# Fitting a minibinder to a Domibacillus DsbA family protein

This site on a DsbA family protein from Domibacillus mixes two kinds of chemistry. A helical stretch sets leucine and tyrosine among charged side chains, while nearby loops expose backbone groups, hydroxyls and a methionine. A binder has to cover the nonpolar surface without leaving buried polar groups unpaired.

Target sequence: MTVKISVYSDYVCPLCFLTKQSLYEALKEKDDIDIQWIPFEQSAQADTLQKEERILYWKETVYPLAEKMGVSITLPDVTPYPSSRLASEGYYFAKAHGKAREYTDRLMDAFFQEQQNIGQVEVLSRLAAEIGLDQQAYEEALKQRLYEETHKNELDRAHNKANVTSVPALIAGCTKVSGVPVKEALEQLINQEQKPKKKKVTLLMNGPSCGINGCQ

Starting binder, 72 residues in three helices: SRLEKYARFNILGPELAILLKRAAKGIATEKEKKRLVEVGKEFMALKKELGVVDLSSFVIALRFRKYIEENN

Predicted structure:
């Protein structure tokens, strides 16, 4: 029986990158787990954020967490810090061509390991070609905004149906983890089984929580 | 409960952000400055207790600490 884990993620979110690395490490000896990466463009923070504040966030939060998790990451020297909107629209092109996971992995590595500006169509198009997508078709899809409505609708579904308000967020069945999962929460997500009459359990970073998905 | 504390945290964060913005613009009233300190202290305590580490909450906390330092 295949366990499906939905991971809501923003391509430019360092906590999402750390979570991806931790999740793949936990899965390396597991079969029958299907990860669905779902882009979640965070909407509000770039307009008022000062560069110094992001640098301090990395110094005080991201780097210490990465070190504890054994993950190498560097604040990309990319100015201005890029929007993930076009990358998120491009995800749906990649998904339609069976490359959803490769696309997610390649973009996050390009940004966090190689300091490439994934806010630019030209950069995204080259990265798409590297994973076997038709570069010209991908670029045209972005320029024509072919997946704009798909991305908008999926983002609305994330907010309104999955009750995702921040990333990373991981959902398997009735279990939800908001934020970077602790080891036990991740193991519980991975070892989850389908049990049609089982009482619902929600795992949140912020506490023991209620017994249903999206419960408040 | 922990769930109630998280709900409280998510209410306090936006209020604190607004009060900090008004103080930075020099338009916060004395009542608002008093409220800012009260909300900020509770926000900081809940952030620490709940282990919240997202960028948004970090920035609010940073701006609150700066406000306290400048208004000792």
């Amino acid at each position: 029986m295949t366990v499906k884990i939905s991971v809501y993620s923003d391509y430019v979110c360092p906590l999402c990158f750390l979570t991806k690395q931790s999740l793949y490490e936990a899965l390396k000896e597991k079969d029958d787990i299907d990860i669905q990466w779902i882009p979640f463009e965070q909407s509000a923070q770039a307009d008022t954020l000062q560069k110094e504040e992001r640098i301090l966030y990395w110094k005080e939060t991201v780097y210490p967490l990465a070190e504890k998790m054994g993950v190498s990451i560097t604040l990309p020297d990319v100015t201005p810090y890029p929007s993930s909107r076009l990358a998120s629209e491009g995800y749906y092109f990649a998904k339609a061509h069976g490359k959803a996971r490769e696309y997610t992995d390649r973009l996050m590595d390009a940004f966090f390991q190689e300091q490439q500006n994934i806010g630019q169509v030209e950069v995204l198009s080259r990265l798409a070609a590297e994973i076997g997508l038709d570069q010209q078709a991908y670029e045209e899809a972005l320029k024509q905004r072919l997946y704009e409505e798909t991305h908008k609708n999926e983002l609305d579904r994330a907010h309104n149906k999955a009750n995702v308000t921040s990333v990373p967020a991981l959902i398997a069945g009735c279990t939800k983890v908001s934020g970077v999962p602790v080891k036990e929460a991740l193991e519980q997500l991975i070892n989850q089984e389908q049990k049609p009459k089982k009482k619902k359990v929600t795992l949140l970073m912020n506490g023991p929580s209620c017994g249903i998905n999206g419960c408040q | 409960s922990r769930l109630e504390k998280y709900a409280r945290f998510n209410i306090l964060g936006p209020e604190l952000a607004i009060l900090l913005k008004r103080a930075a613009k020099g338009i916060a009233t004395e009542k608002e400055k008093k409220r800012l300190v009260e909300v900020g202290k509770e926000f900081m305590a809940l952030k620490k207790e709940l282990g919240v580490v997202d960028l948004s909450s970090f920035v609010i906390a940073l701006r609150f600490r700066k406000y306290i330092e400048e208004n000792n």

Every structure and outcome here is computed rather than measured. Each round makes substitutions in the parent, the best binder so far, and they carry forward only if the variant comes out ahead.

## Round 1: L55R and S56T

With L55R and S56T, both in helix 3, the design comes out behind in the prediction. Arg55 keeps the leucine's contacts with target Leu49 and Tyr57, while position 56 trades a glancing touch on target Gln45 for one on Asp47 as the binder shifts. A positive charge near target Arg54 may be unwelcome.

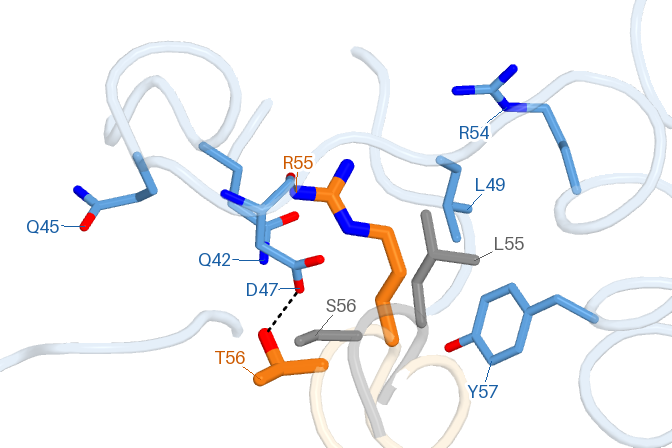
L55R and S56T near target Gln45, Leu49, Arg54 and Tyr57, with old side chains gray, new ones orange and target residues blue. Each close-up shows one of several predicted models, with close polar atoms joined by dashes; a bond that most other predictions lack is treated as absent in the text.

## Round 2: F58I and L62F

F58I and L62F, further along helix 3, put the variant far behind. In the parent, Phe58 lies against target Leu56, Tyr57 and Glu60, and Leu62 against Glu53 and Leu56. The variant cannot be placed reliably, so I can only suspect that moving the ring one helical turn spoils that fit.

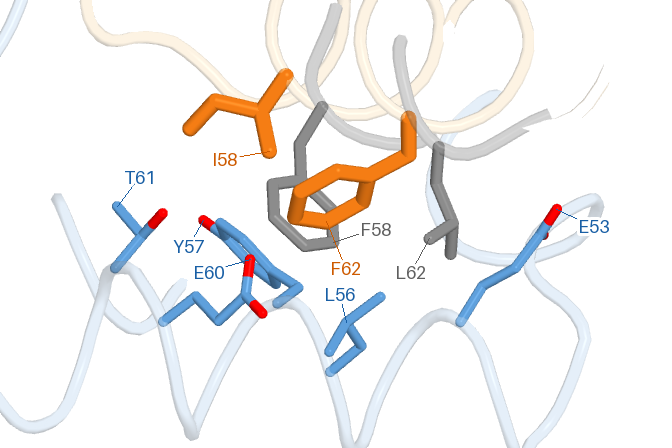
F58I and L62F with target Glu53, Leu56, Tyr57 and Glu60.

## Round 3: L55P and F58W

The prediction places L55P with F58W behind the parent. Pro55 keeps packing against target Tyr57 but loses Leu49 and the backbone hydrogen bond to Tyr57. Trp58 reaches further and hydrogen-bonds to target Glu60, yet the binder shifts, and its Val59, Leu62 and Arg63 all give up contacts. Either the rigid proline or the bulky indole could be unseating helix 3.

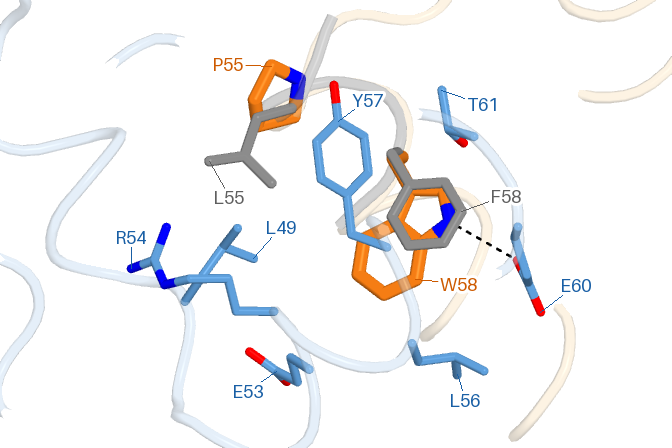
L55P and F58W beside target Leu49, Leu56, Tyr57 and Glu60.

## Round 4: R2E and V59K

R2E in helix 1 and V59K in helix 3 come out far behind. Val59 sits against target Leu49 and Glu53, whereas Lys59 forms a salt bridge with Asp47 in a different binding arrangement. Binder position 2 moves from grazing target Met205 to meeting Ala185 and Gln188. The new charges may favor this poorer placement.

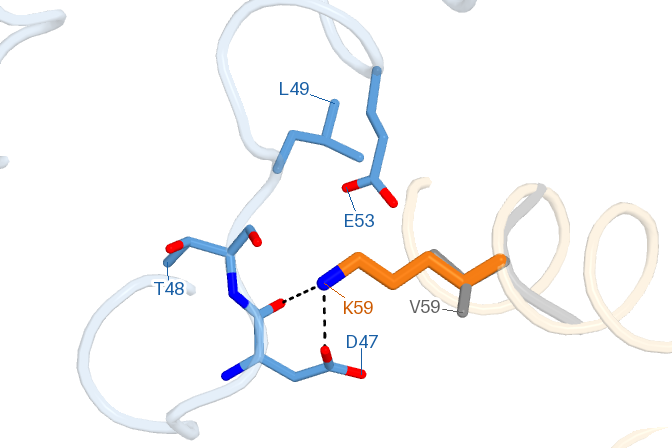
V59K near target Asp47, Leu49 and Glu53, with the old binder laid onto the new pose.

## Round 5: N10Q and L55E

Combining N10Q in helix 1 with L55E brings the design out ahead. Asn10 has no lasting partner, but the longer Gln10 hydrogen-bonds to target Thr165. Glu55 keeps its hold on target Tyr57 and exchanges Leu49 packing for a salt bridge with Arg54, consistent with arginine's poor showing at 55. The binder shifts, and its Arg2 gains a hydrogen bond to target Ser209. Either substitution could be responsible, and both enter the new parent.

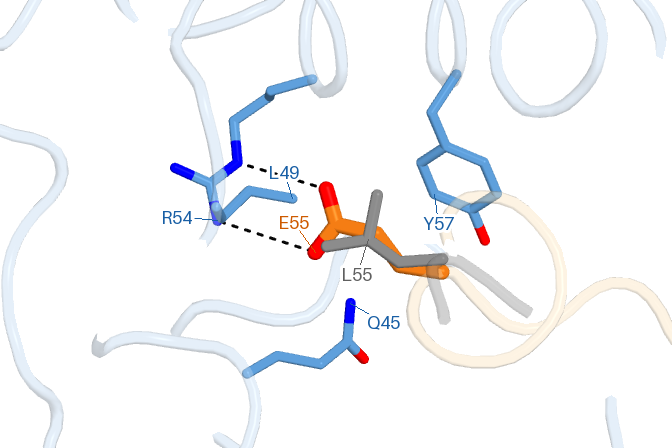
L55E among target Gln45, Leu49, Arg54 and Tyr57.

## Round 6: A7I and S56I

A7I in helix 1 and S56I finish level with the parent. Neither residue at 7 engages the target. Ser56 hydrogen-bonds to target Gln45, while Ile56 leans on Ala46. As the binder shifts, gains such as a salt bridge from its Lys21 to target Asp47 seem to offset losses such as its Val59 leaving Glu53.

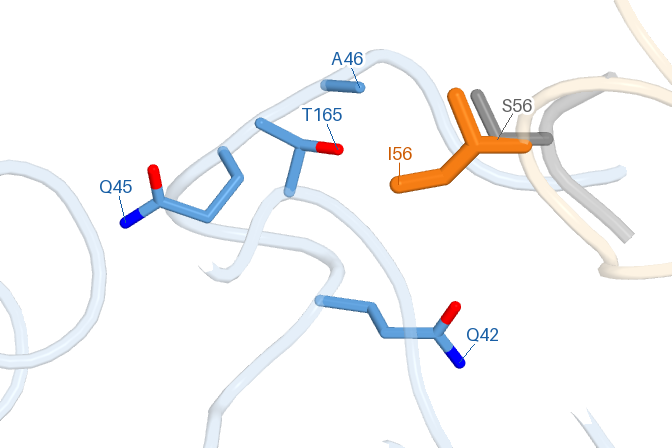
S56I with target Gln42, Gln45, Ala46 and Thr165.

## Round 7: V53Q and S56I

V53Q, in the loop before helix 3, comes out ahead when paired with S56I. Gln53 gives up valine's packing on target Thr61 and Asn206, keeps the backbone hydrogen bond to Tyr57, and adds hydrogen bonds to Asn206 and the Val180 backbone. Ile56 rests on target Gln45. Binder Tyr6 also gains target Ser178 and Leu203, and binder Leu50 reaches Met205.

Since S56I brought no gain in round 6, the likelier cause is glutamine, whose amide suits polar loop groups. Both substitutions carry forward.

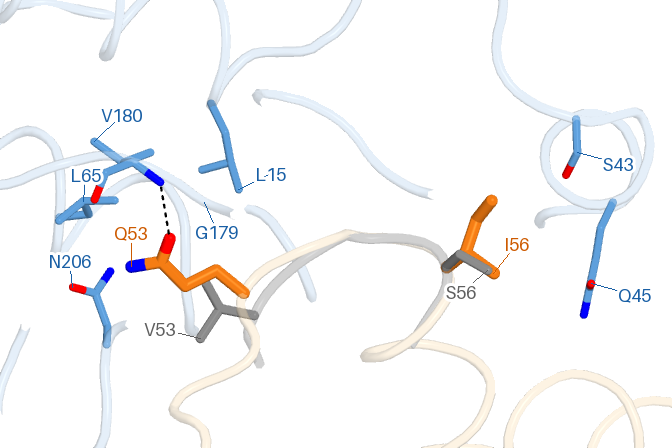
V53Q and S56I near target Gln45, Val180 and Asn206.

## Round 8: K48H and I60L

K48H in helix 2 and I60L in helix 3 leave the prediction about even. Position 48 has no steady partner either way, and Leu60 loses only a light touch on target Gln45. Binder Leu50 and Gln53 release target Met205 and Val180, respectively, at little apparent cost.

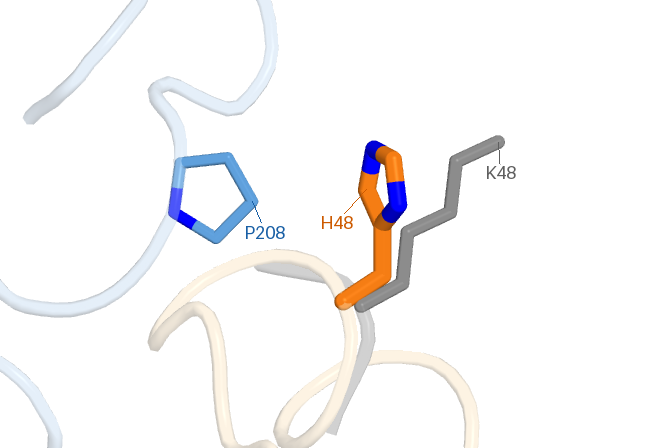
K48H and target Pro208.

## Round 9: R2W and K48Y

The variant carrying R2W and K48Y falls behind. Arg2 hydrogen-bonds to the backbone of target Met205; Trp2 instead lies against Ser209 and Cys210. Binder Leu3 and Tyr6 come off target Leu203, and Tyr6 also leaves Met205. Tyr48 stays clear of the interface, so suspicion falls on the tryptophan, though it is not tested alone.

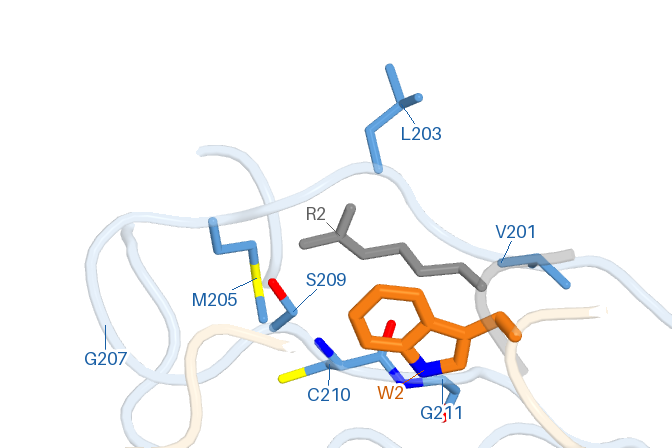
R2W beside target Leu203, Met205, Ser209 and Cys210.

## Round 10: A7I and Y67W

A7I returns with Y67W, late in helix 3, and the result is essentially a tie. Neither position holds a target contact before or after, so the added hydrophobic bulk presumably has nothing to cover.

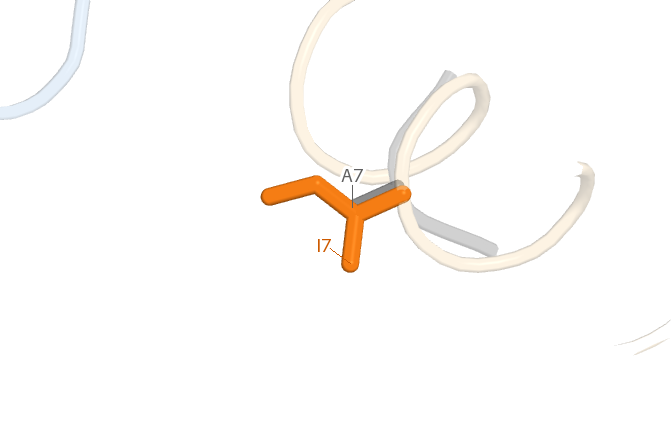
A7I, with no target residue close enough to draw.

## Round 11: Y6E and K66R

Y6E in helix 1 and K66R in helix 3 also come out level. Tyr6 hydrogen-bonds to target Ser178 and covers Leu203 and Met205, whereas Glu6 merely brushes Pro208. Arg66, unlike the lysine, finds a salt bridge with target Glu52. Either that bridge compensates, or the tyrosine matters less than its contacts suggest.

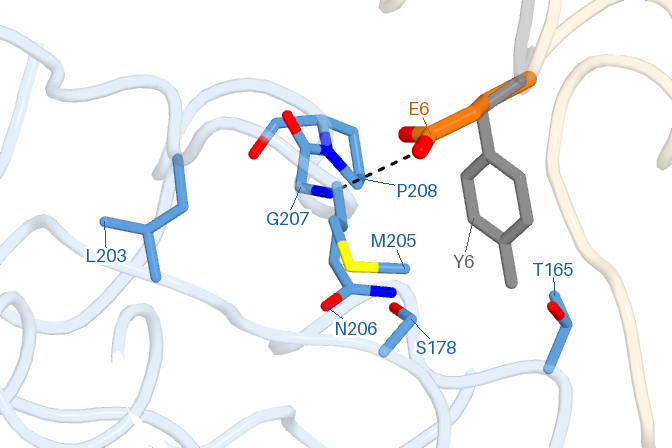
Y6E near target Ser178, Leu203, Met205 and Pro208.

## Round 12: E55Y and F58A

E55Y with F58A lands far behind the parent. Tyr55 makes hydrogen bonds to the target backbone at Asp47 and Val167 but forfeits the Arg54 salt bridge. Ala58 retains only target Tyr57, leaving Leu56 and Glu60. The binder shifts and its Gln10 loses the hydrogen bond to target Thr165; the new contacts apparently cannot repay all this.

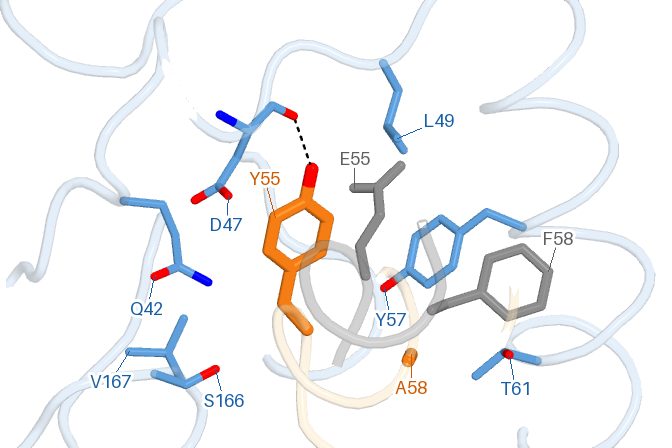
E55Y and F58A with target Asp47, Leu49, Tyr57 and Val167.

## Round 13: E55D and F58A

Pairing E55D with F58A likewise leaves the design far behind. Aspartate keeps the charge on a shorter arm, and in the shifted complex it meets target Cys13, Gln42 and Val167 rather than Arg54. Ala58 again touches only target Tyr57. The missing ring is a plausible shared cause, but both rounds also lose the salt bridge.

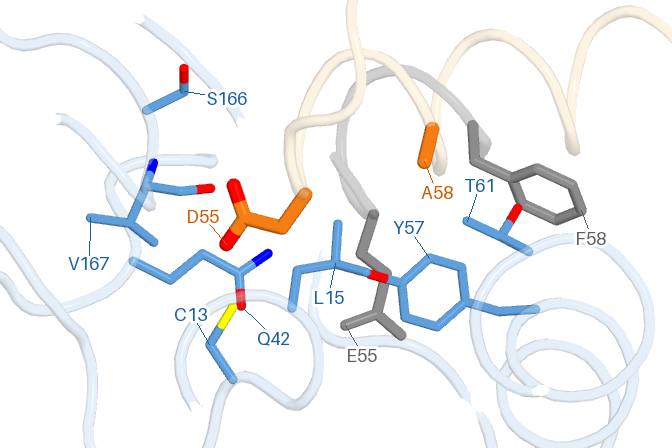
E55D and F58A with target Cys13, Gln42, Tyr57 and Val167.

## Round 14: Q53M and F58K

Q53M and F58K come out far behind in the prediction. No trustworthy placement emerges, so there are no new contacts to read. Methionine cannot reproduce glutamine's side-chain hydrogen bonds, and lysine is probably a poor replacement for a ring against target Leu56 and Tyr57.

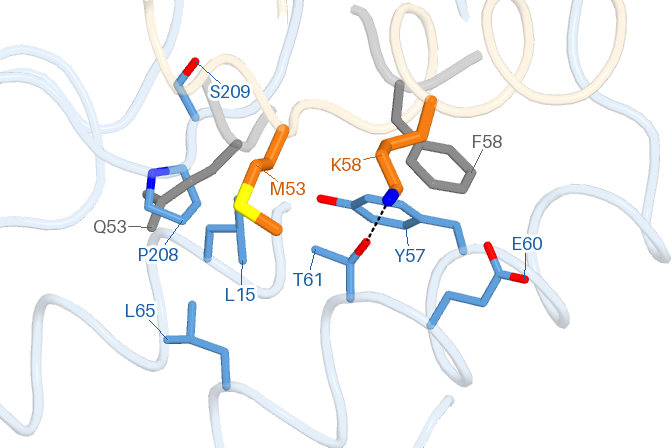
Q53M and F58K with target Tyr57, Glu60, Thr61 and Leu65.

## Round 15: I60A and L62F

Together, I60A and L62F trail the parent. Ala60 loses only a marginal contact. Phe62 adds target Tyr57 to leucine's partners, Glu53 and Leu56, but the binder shifts, its Gln10 leaves target Thr165, and its Gln53 loses the backbone bond to Tyr57. Taken with round 2, this suggests that a ring fits poorly at 62.

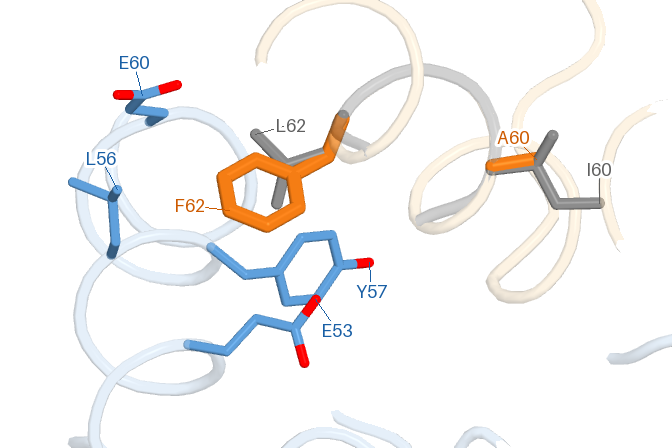
L62F and I60A near target Glu53, Leu56 and Tyr57, with the old binder laid onto the new pose.

## Round 16: L50I and R65Y

L50I in helix 2 and R65Y in helix 3 come out behind. Ile50 meets target Met205 as leucine does, and Tyr65 loses only arginine's faint contact with target Glu60. The contacts do not explain this result.

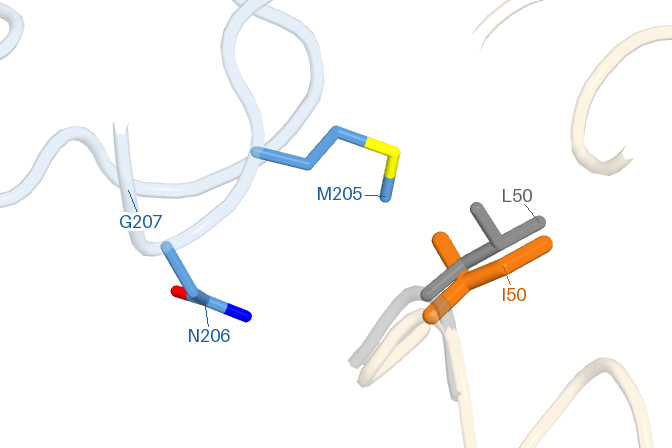
L50I beside target Met205, Asn206 and Gly207.

## What this target wants

The best design is that of round 7, carrying N10Q, V53Q, L55E and S56I. It comes out far ahead of the start, with a confidently predicted interface.

Final sequence: SRLEKYARFQILGPELAILLKRAAKGIATEKEKKRLVEVGKEFMALKKELGVQDEISFVIALRFRKYIEENN

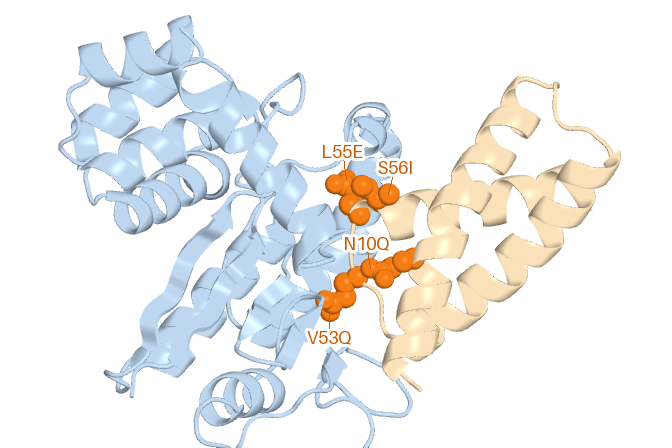
The final complex, target pale blue and binder pale orange, with side chains that differ from the start as orange spheres.

The predictions favor a closely fitted hydrophobic face on helix 3: Phe58 against target Leu56 and Tyr57, flanked by the aliphatic Val59 and Leu62. Complementary charges border it, with binder Glu55 meeting target Arg54 and binder Arg63 meeting target Glu53. Toward the target's loops they favor long neutral amides, Gln10 for Thr165 and Gln53 for Val180 and Asn206. Binder Arg2, Leu3, Tyr6 and Leu50 cover the target's Leu203 and Met205 region, although Tyr6 is replaceable alongside K66R.

With the caveat that substitutions always come in pairs here, the predictions argue against replacing Phe58, an aromatic ring at 62, a positive charge at 55 or 59, and glutamate or tryptophan at 2. Extra bulk away from the interface, as at 7 and 67, brings no predicted benefit.